# Side-chain preferences of a minibinder against an HD domain-containing protein

A lysine projects from a loop of the target, an HD domain-containing protein from Eubacteriales Family XIII Incertae Sedis, into a site rich in arginines and hydrophobic side chains. A helical minibinder of 76 residues is modelled against this surface.

Target sequence: MQIDKEKQQELFAKYNTPEHVQRHCNEVARVSVLIAESLIAKGFQINVKELRGAALVHDVLRTEKDHDKLGAEVLMDMKLPHEADLVRRHMIYHPFNCAEKFQEIDILCLADRLVKEDCYVGLDERMQYLIDKPGKTQERTARILKAKAHTQEIIYELEEVLGVTLDELCRKV

Starting binder: QGLAELQAYLAALPDEKRAEYERQWAEYLDDYGKNFFKNLLKNKGDEISINALDYEFDRGEEQAAEKFLAQIKASQ

Computed backbone of the complex, before any changes:
Amino acid sequence: MQIDKEKQQELFAKYNTPEHVQRHCNEVARVSVLIAESLIAKGFQINVKELRGAALVHDVLRTEKDHDKLGAEVLMDMKLPHEADLVRRHMIYHPFNCAEKFQEIDILCLADRLVKEDCYVGLDERMQYLIDKPGKTQERTARILKAKAHTQEIIYELEEVLGVTLDELCRKV
Amino acid sequence: QGLAELQAYLAALPDEKRAEYERQWAEYLDDYGKNFFKNLLKNKGDEISINALDYEFDRGEEQAAEKFLAQIKASQ
């Protein structure tokens, strides 16, 4: 009754998920689990199995309109309501809980904001990628920088709780 | 996929025509990106998460490529 790699691969095949999306889901799951396990070591109550399962398939329908809602419906049909809730919310979740109250949805959404394509790149590079998209304007840049500053504050709070930077925890050697 | 189809079509054109359509596509995509963000803020205000911005842009880019391809095919 959980989404493991075998079930993930079945879903990716069923919904013809592009390979680059599959790699993205895997990296988001890896980062999510690292953060979750570190928080558990600090006494947090995090359901890592549900978080990992949701992360592994959160973009399974990425090519479709409203892929968050459609992905959640798939998971509801599989009788995975907790994973479905995470997937349904991952694109519209706002604002983050403070680090002392971090939950599965905070971890998933933060990981998604730290991963570009199939690689943890950290907040600065991920936000710069958004800034540099076609049709750059001063208004769009300012809005993204505001969101970046808020996310950076949450990361600092989280790192204080964890005793390690996210780069030390998540960046591959 | 709209963008992949557009790129394949352009790659098959003679160099001069390909270069002209690539220039036109860059202008089309730039205009799309500016209007995308303006329309996003008008319709969603500050409520859409930054995570969704990337997805919404990429999906719109695919649709823009489909429209641009249809336009240049109609002009041939």
């Amino acid at each position: 009754m959980q989404i493991d790699k075998e079930k993930q691969q079945e879903l990716f095949a069923k919904y013809n998920t592009p390979e680059h999306v599959q790699r993205h889901c895997n990296e988001v799951a890896r980062v999510s689990v690292l953060i979750a396990e570190s928080l558990i070591a600090k006494g947090f109550q995090i359901n890592v199995k549900e978080l990992r399962g949701a992360a592994l398939v959160h973009d399974v329908l990425r090519t479709e309109k409203d892929h968050d809602k459609l992905g959640a419906e798939v998971l509801m049909d599989m009788k995975l309501p907790h994973e479905a809730d995470l997937v349904r919310r991952h694109m519209i979740y706002h604002p983050f809980n403070c680090a002392e109250k971090f939950q599965e949805i905070d971890i998933l959404c933060l990981a998604d904001r730290l991963v570009k394509e199939d690689c943890y790149v950290g907040l600065d590079e991920r936000m710069q990628y958004l800034i540099d998209k076609p049709g750059k304007t001063q208004e769009r840049t300012a809005r993204i920088l505001k969101a970046k500053a808020h996310t950076q504050e949450i990361i600092y709070e989280l790192e204080e709780v964890l005793g390690v930077t996210l780069d030390e925890l998540c960046r591959k050697v | 996929q709209g963008l992949a189809e557009l790129q394949a079509y352009l790659a098959a054109l003679p160099d001069e025509k390909r270069a002209e359509y690539e220039r036109q596509w860059a202008e089309y995509l730039d205009d799309y990106g500016k209007n995308f963000f303006k329309n996003l803020l008008k319709n969603k205000g500050d409520e859409i998460s930054i995570n969704a911005l990337d997805y919404e842009f990429d999906r719109g880019e695919e649709q823009a490529a489909e429209k641009f391809l249809a336009q240049i095919k109609a002009s041939q």

All structures and binding effects described here are computational predictions, not experimental observations. Replacements are always in the binder, and the partners they contact belong to the target. Each mutant is compared with the parent sequence, meaning the best design so far.

## The second and third helices

In Phe37Ser/Phe57Asp, the first ring originally lies against target Glu139, Arg140 and Arg143, and the second against the loop lysine, Lys133, and Pro134. The mutant shows essentially unchanged predicted binding. Ser37 only grazes Arg140, but Asp57 forms salt bridges with Lys133 and Arg140, perhaps offsetting the lost packing.

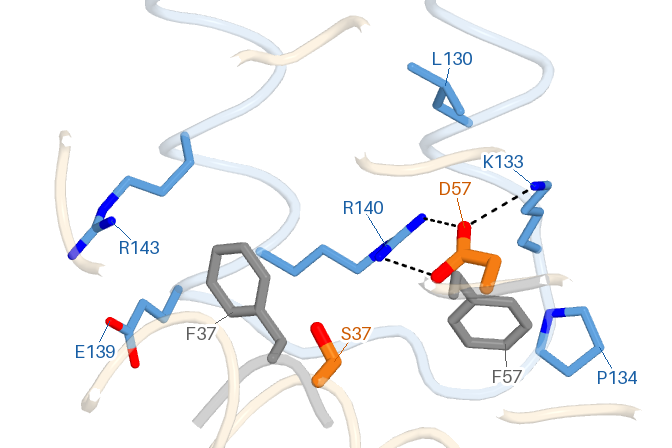
Phe37Ser/Phe57Asp with target Lys133, Pro134 and Arg140; in the close-ups, old side chains are gray, new ones orange and target residues blue. In every panel, a dashed line is a polar contact in that particular model; the text counts only contacts that most of the models share.

Tyr55Glu/Phe57Val/Asp58Glu alters Phe57 again, along with a tyrosine resting on target Arg62, His67 and Met91 and an aspartate paired with Arg62 and Lys133. In computed binding, the advantage goes to the parent sequence. Val57 and Glu58 keep only Lys133 and Arg62, respectively. Glu55 pairs with Arg62 but loses Met91 and approaches target Asp59 and Asp112, where repulsion is plausible.

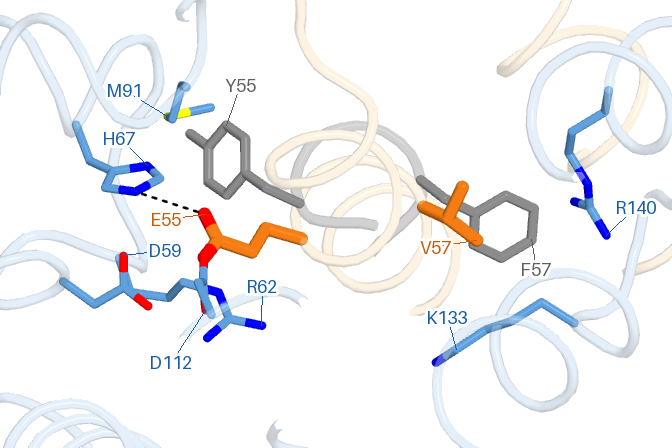
Tyr55Glu/Phe57Val with target Asp59, Arg62, Asp112 and Lys133.

## The loop and the start of the third helix

Binder Ile48 skims target Arg143, while Ile50 sits against Arg113, Ile144 and Ala147. Given Ile48Ser/Ile50Arg, the mutant is expected to fall short of the parent sequence. Ser48 hydrogen-bonds to His94, and Arg50 contacts Met127 and Ala147. A positive charge may suit this largely hydrophobic patch poorly.

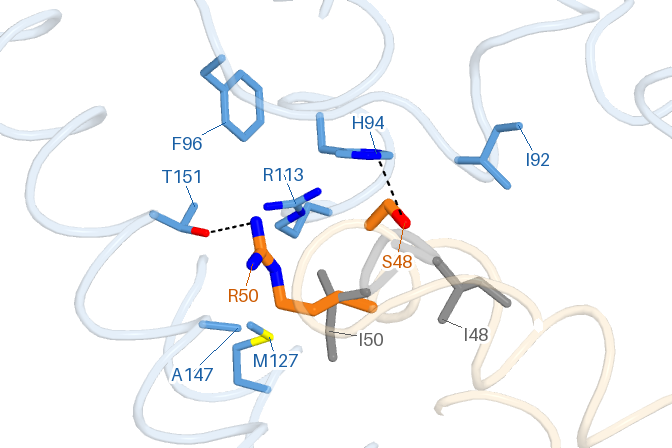
Ile48Ser/Ile50Arg with target His94, Met127 and Ala147.

Binder Ser49 touches target Ile92 and hydrogen-bonds to the Met91 backbone; Asp54 pairs with Arg126 and Lys133 beside Leu130. When Ser49Glu/Asp54Met is applied, the modelled interaction weakens. Glu49 trades its backbone bond for one to His94. Met54 lies against Arg126 and Leu130 but cannot form salt bridges, a likely cost.

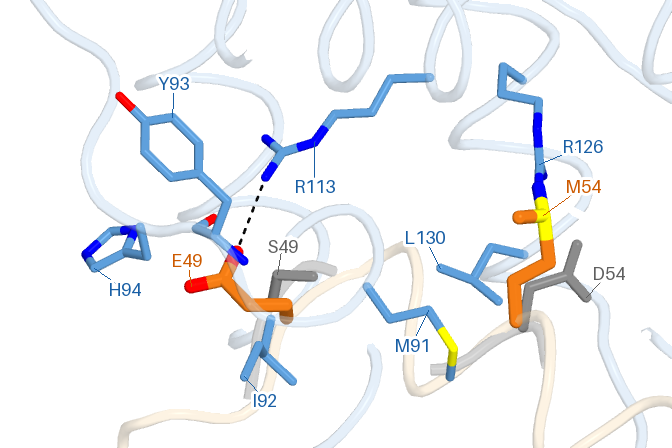
Ser49Glu/Asp54Met with target Met91, His94, Arg126 and Leu130.

Binder Asn51 hydrogen-bonds to target Arg113 and the Cys109 backbone, and Ala52 touches Met91. For Asn51Glu/Ala52Arg, predicted affinity rises. Glu51 forms a salt bridge with Arg113, while Arg52 keeps Met91 and reaches Asp66 and Asp68. Matching charges on both sides probably explains the gain, though the contributions cannot be separated. This mutant becomes the parent sequence.

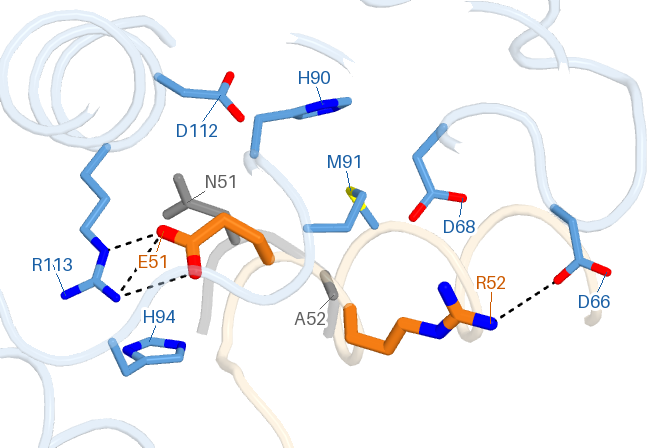
Asn51Glu/Ala52Arg with target Asp66, Asp68, Met91 and Arg113.

Leu41Asp/Glu51Arg/Arg59Tyr replaces the new glutamate, a leucine grazing target Glu139 and an arginine lying against Lys65. In the modelled complex, this mutant binds less favorably than the parent sequence. Asp41 has no lasting partner and Tyr59 merely brushes Thr63. Arg51 hydrogen-bonds to the Tyr93 backbone but puts a like charge beside Arg113, which is probably unfavorable.

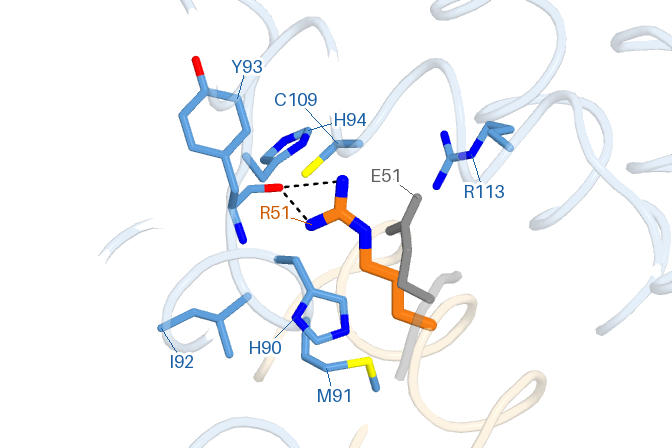
Glu51Arg with target Met91, Tyr93 and Arg113.

## Across the binding face

Binder Leu29 rests on target Pro134, and the Ile48 backbone now hydrogen-bonds to Arg143. The Leu29Phe/Ile48Leu mutant shows poorer predicted binding. Phe29 retains Pro134, whereas Leu48 loses the bond and binder Phe37 slips off Arg143. These modest shifts do not clearly explain the result.

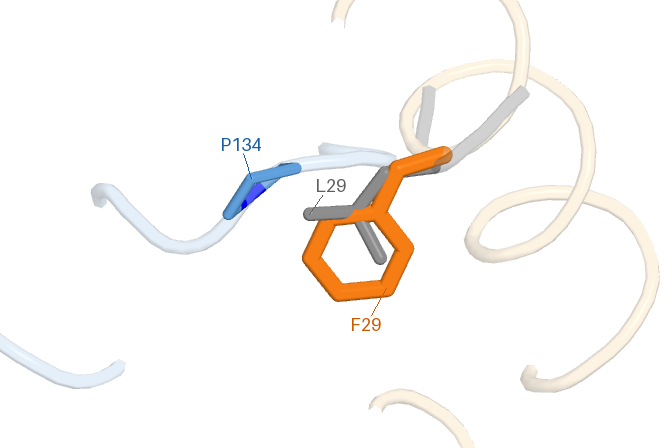
Leu29Phe with target Pro134.

Pro14Ser/Ile50Phe/Glu51Asn changes a proline with no steady contact, the isoleucine now against target Arg113, Met127, Leu130 and Ala147, and the glutamate paired with Arg113. The computed comparison favors the parent sequence. Ser14 remains unengaged, Phe50 shifts to Leu130, Ile144 and Ala147, and Asn51 hydrogen-bonds to Asp112. Both lose Arg113 at the head of the third helix, which may account for the decline.

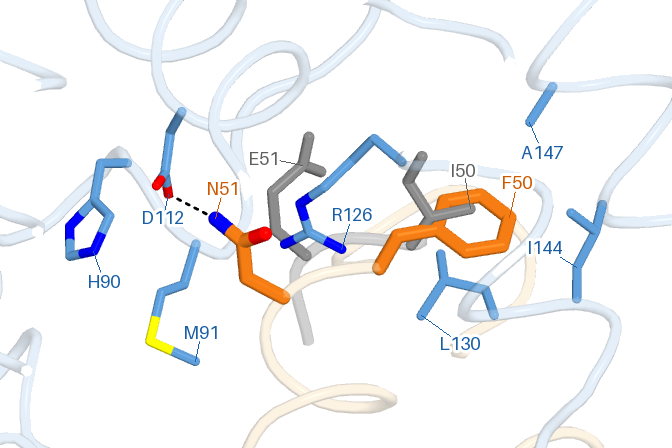
Ile50Phe/Glu51Asn with target Asp112, Leu130, Ile144 and Ala147.

Binder Lys34 lies along target Gly135 and Thr137, Lys38 grazes Glu139, and Tyr55 supplements its packing with a hydrogen bond to the Glu64 backbone. Given Lys34His/Lys38Arg/Tyr55Phe, the mutant is expected to roughly equal the parent sequence, which is retained. His34 and Arg38 make little or no contact. Phe55 keeps Arg62, His67 and Met91 and adds Lys65, suggesting that the ring matters more than its hydroxyl.

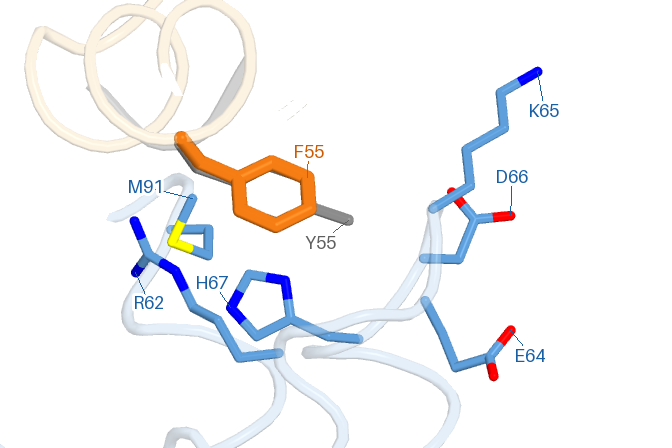
Tyr55Phe with target Arg62, Lys65, His67 and Met91.

Gly2Ser/Phe37Tyr/Phe57Ile combines a position outside the interface with the rings lying on target Glu139, Arg140 and Arg143 and on Lys133 and Pro134. With these replacements, binding is predicted to strengthen. Ser2 has no steady partner. Tyr37 still rests on Glu139 and Arg140 and adds hydrogen bonds to Glu139 and Arg143. Ile57 contacts Lys133 and Arg140, while binder Leu53 settles against Arg140 and Ile144. The hydroxyl and the repacking may both help, and all three replacements pass into the parent sequence.

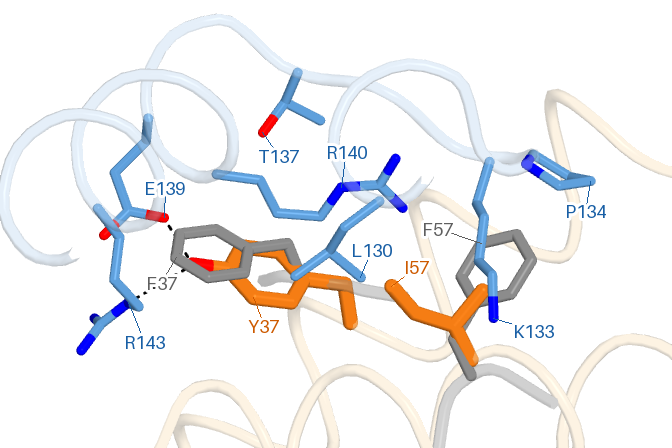
Phe37Tyr/Phe57Ile with target Lys133, Glu139, Arg140 and Arg143.

Binder Ile50 now touches target Arg113, Met127 and Ala147, and Asp54 still pairs with Arg126 and Lys133. For Ile50Phe/Asp54Ala, computed affinity falls. Phe50 keeps its neighbors and adds Leu130, but Ala54 touches only Leu130, and binder Tyr37 loses its hydrogen bonds. Extra hydrophobic contact apparently does not repay the polar losses.

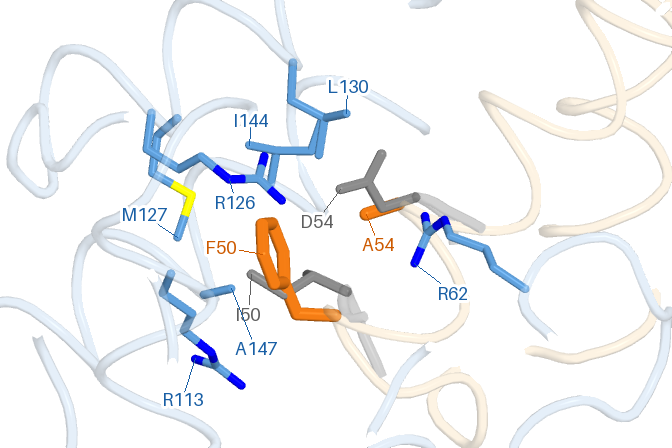
Ile50Phe/Asp54Ala with target Arg113, Arg126, Met127 and Leu130.

## The target loop around Lys133 and its neighbors

Leu29Ala/Asp58Glu shortens the leucine on target Pro134 and lengthens the aspartate between Arg62 and Lys133. In the model, the mutant binds about as favorably as the parent sequence and is not carried forward. Ala29 still touches Pro134, and Glu58 pairs only with Arg62. Binder Asp54 also loses its bridge to Lys133, so pairing with this lysine appears negotiable.

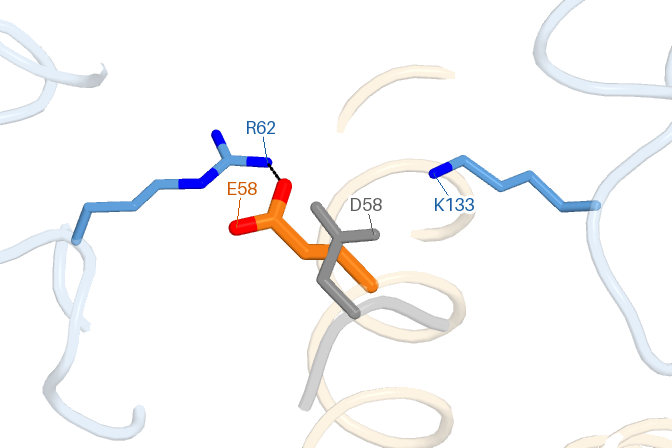
Asp58Glu with target Arg62 and Lys133.

Lys34Leu/Tyr37Asn removes the lysine along target Gly135 and Thr137 and the tyrosine bonded to Glu139 and Arg143. The mutant shows weaker predicted binding. Leu34 keeps only Gly135, and Asn37 turns to the backbone of Pro134 and Gly135. Since serine at 37 was tolerated in a mutant of the phenylalanine-bearing start, the cost may lie in tyrosine's particular bonds more than its bulk.

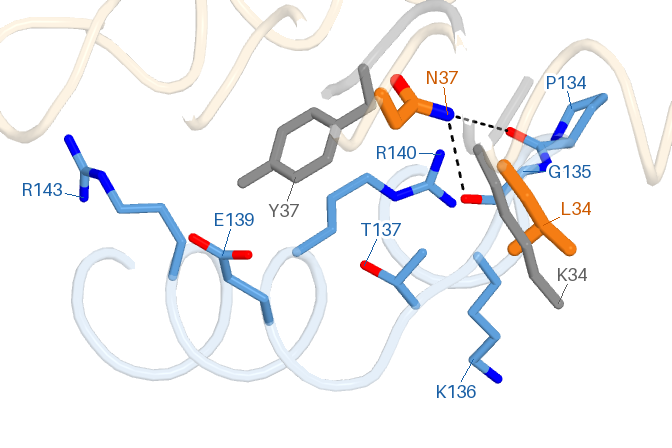
Lys34Leu/Tyr37Asn with target Pro134, Gly135, Glu139 and Arg143.

Binder Asp30 now only brushes target Gly135 and Lys136, and Asn43 has no steady contact. Between Asp30Ser/Asn43Glu and the parent sequence, computed binding is roughly a tie. Ser30 grazes Gly135 and Glu43 remains free, consistent with peripheral roles.

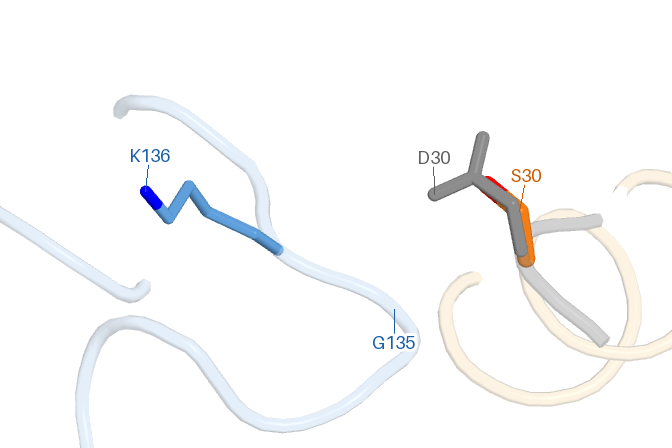
Asp30Ser with target Gly135 and Lys136.

The same lightly engaged aspartate is replaced in Asp30Ser/Phe36Tyr, together with a phenylalanine that has no lasting partner. This mutant is expected to approximately match the parent sequence. Ser30 again skims target Gly135 and Tyr36 finds no partner, so neither mutant at position 30 is kept.

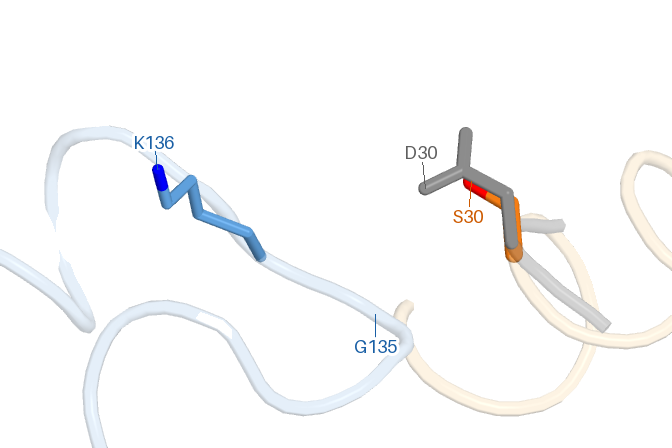
Asp30Ser, from the mutant with Phe36Tyr, beside target Gly135 and Lys136.

Binder Leu41 lightly touches target Glu139 and Arg143, while Asp54 bridges Arg126 and Lys133. When Leu41His/Asp54Leu is applied, predicted binding weakens sharply. His41 makes no steady contact, Leu54 retains only Leu130, and binder Tyr37 loses its bond to Glu139. Removing the carboxylate is the likeliest cause, as every mutant lacking it declines, although none tests it alone.

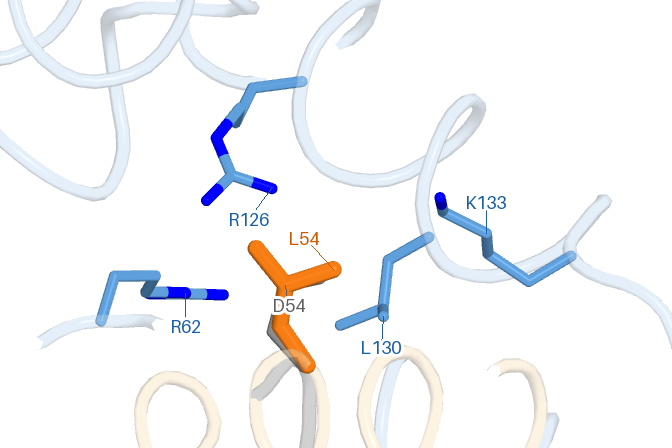
Asp54Leu with target Arg126, Leu130 and Lys133.

## What the target favors

The best design carries Gly2Ser/Phe37Tyr/Asn51Glu/Ala52Arg/Phe57Ile. It is predicted to bind far better than the start, with a confidently modelled interface.

Final binder: QSLAELQAYLAALPDEKRAEYERQWAEYLDDYGKNFYKNLLKNKGDEISIERLDYEIDRGEEQAAEKFLAQIKASQ

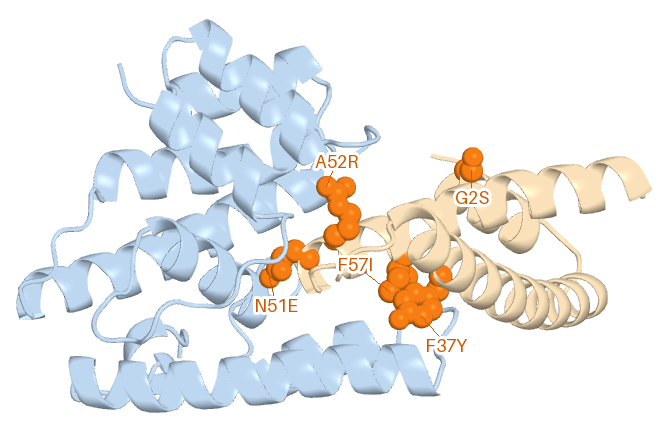
The final complex, with the target pale blue, the binder pale orange and side chains that differ from the start as orange spheres.

The predictions favor a third helix that matches the target's charges: aspartate at binder position 54 facing target Arg126, glutamate at 51 facing Arg113, arginine at 52 reaching Asp68, and either acid at 58 beside Arg62. Among these, they favor isoleucine at 50 against Met127 and Ala147, an aromatic ring at 55 over Arg62, His67 and Met91, and isoleucine at 57 near Lys133 and Arg140. On the second helix, tyrosine at 37 offers both packing and hydrogen bonds around Glu139 and Arg143, whereas positions 30, 36, 38 and 43 appear permissive.

Because replacements were always combined, individual roles remain inferences. With that caveat, the predictions argue against a hydrophobic residue at 54, arginine or phenylalanine at 50, a positive charge at 51, an acid at 55 and asparagine in place of tyrosine at 37.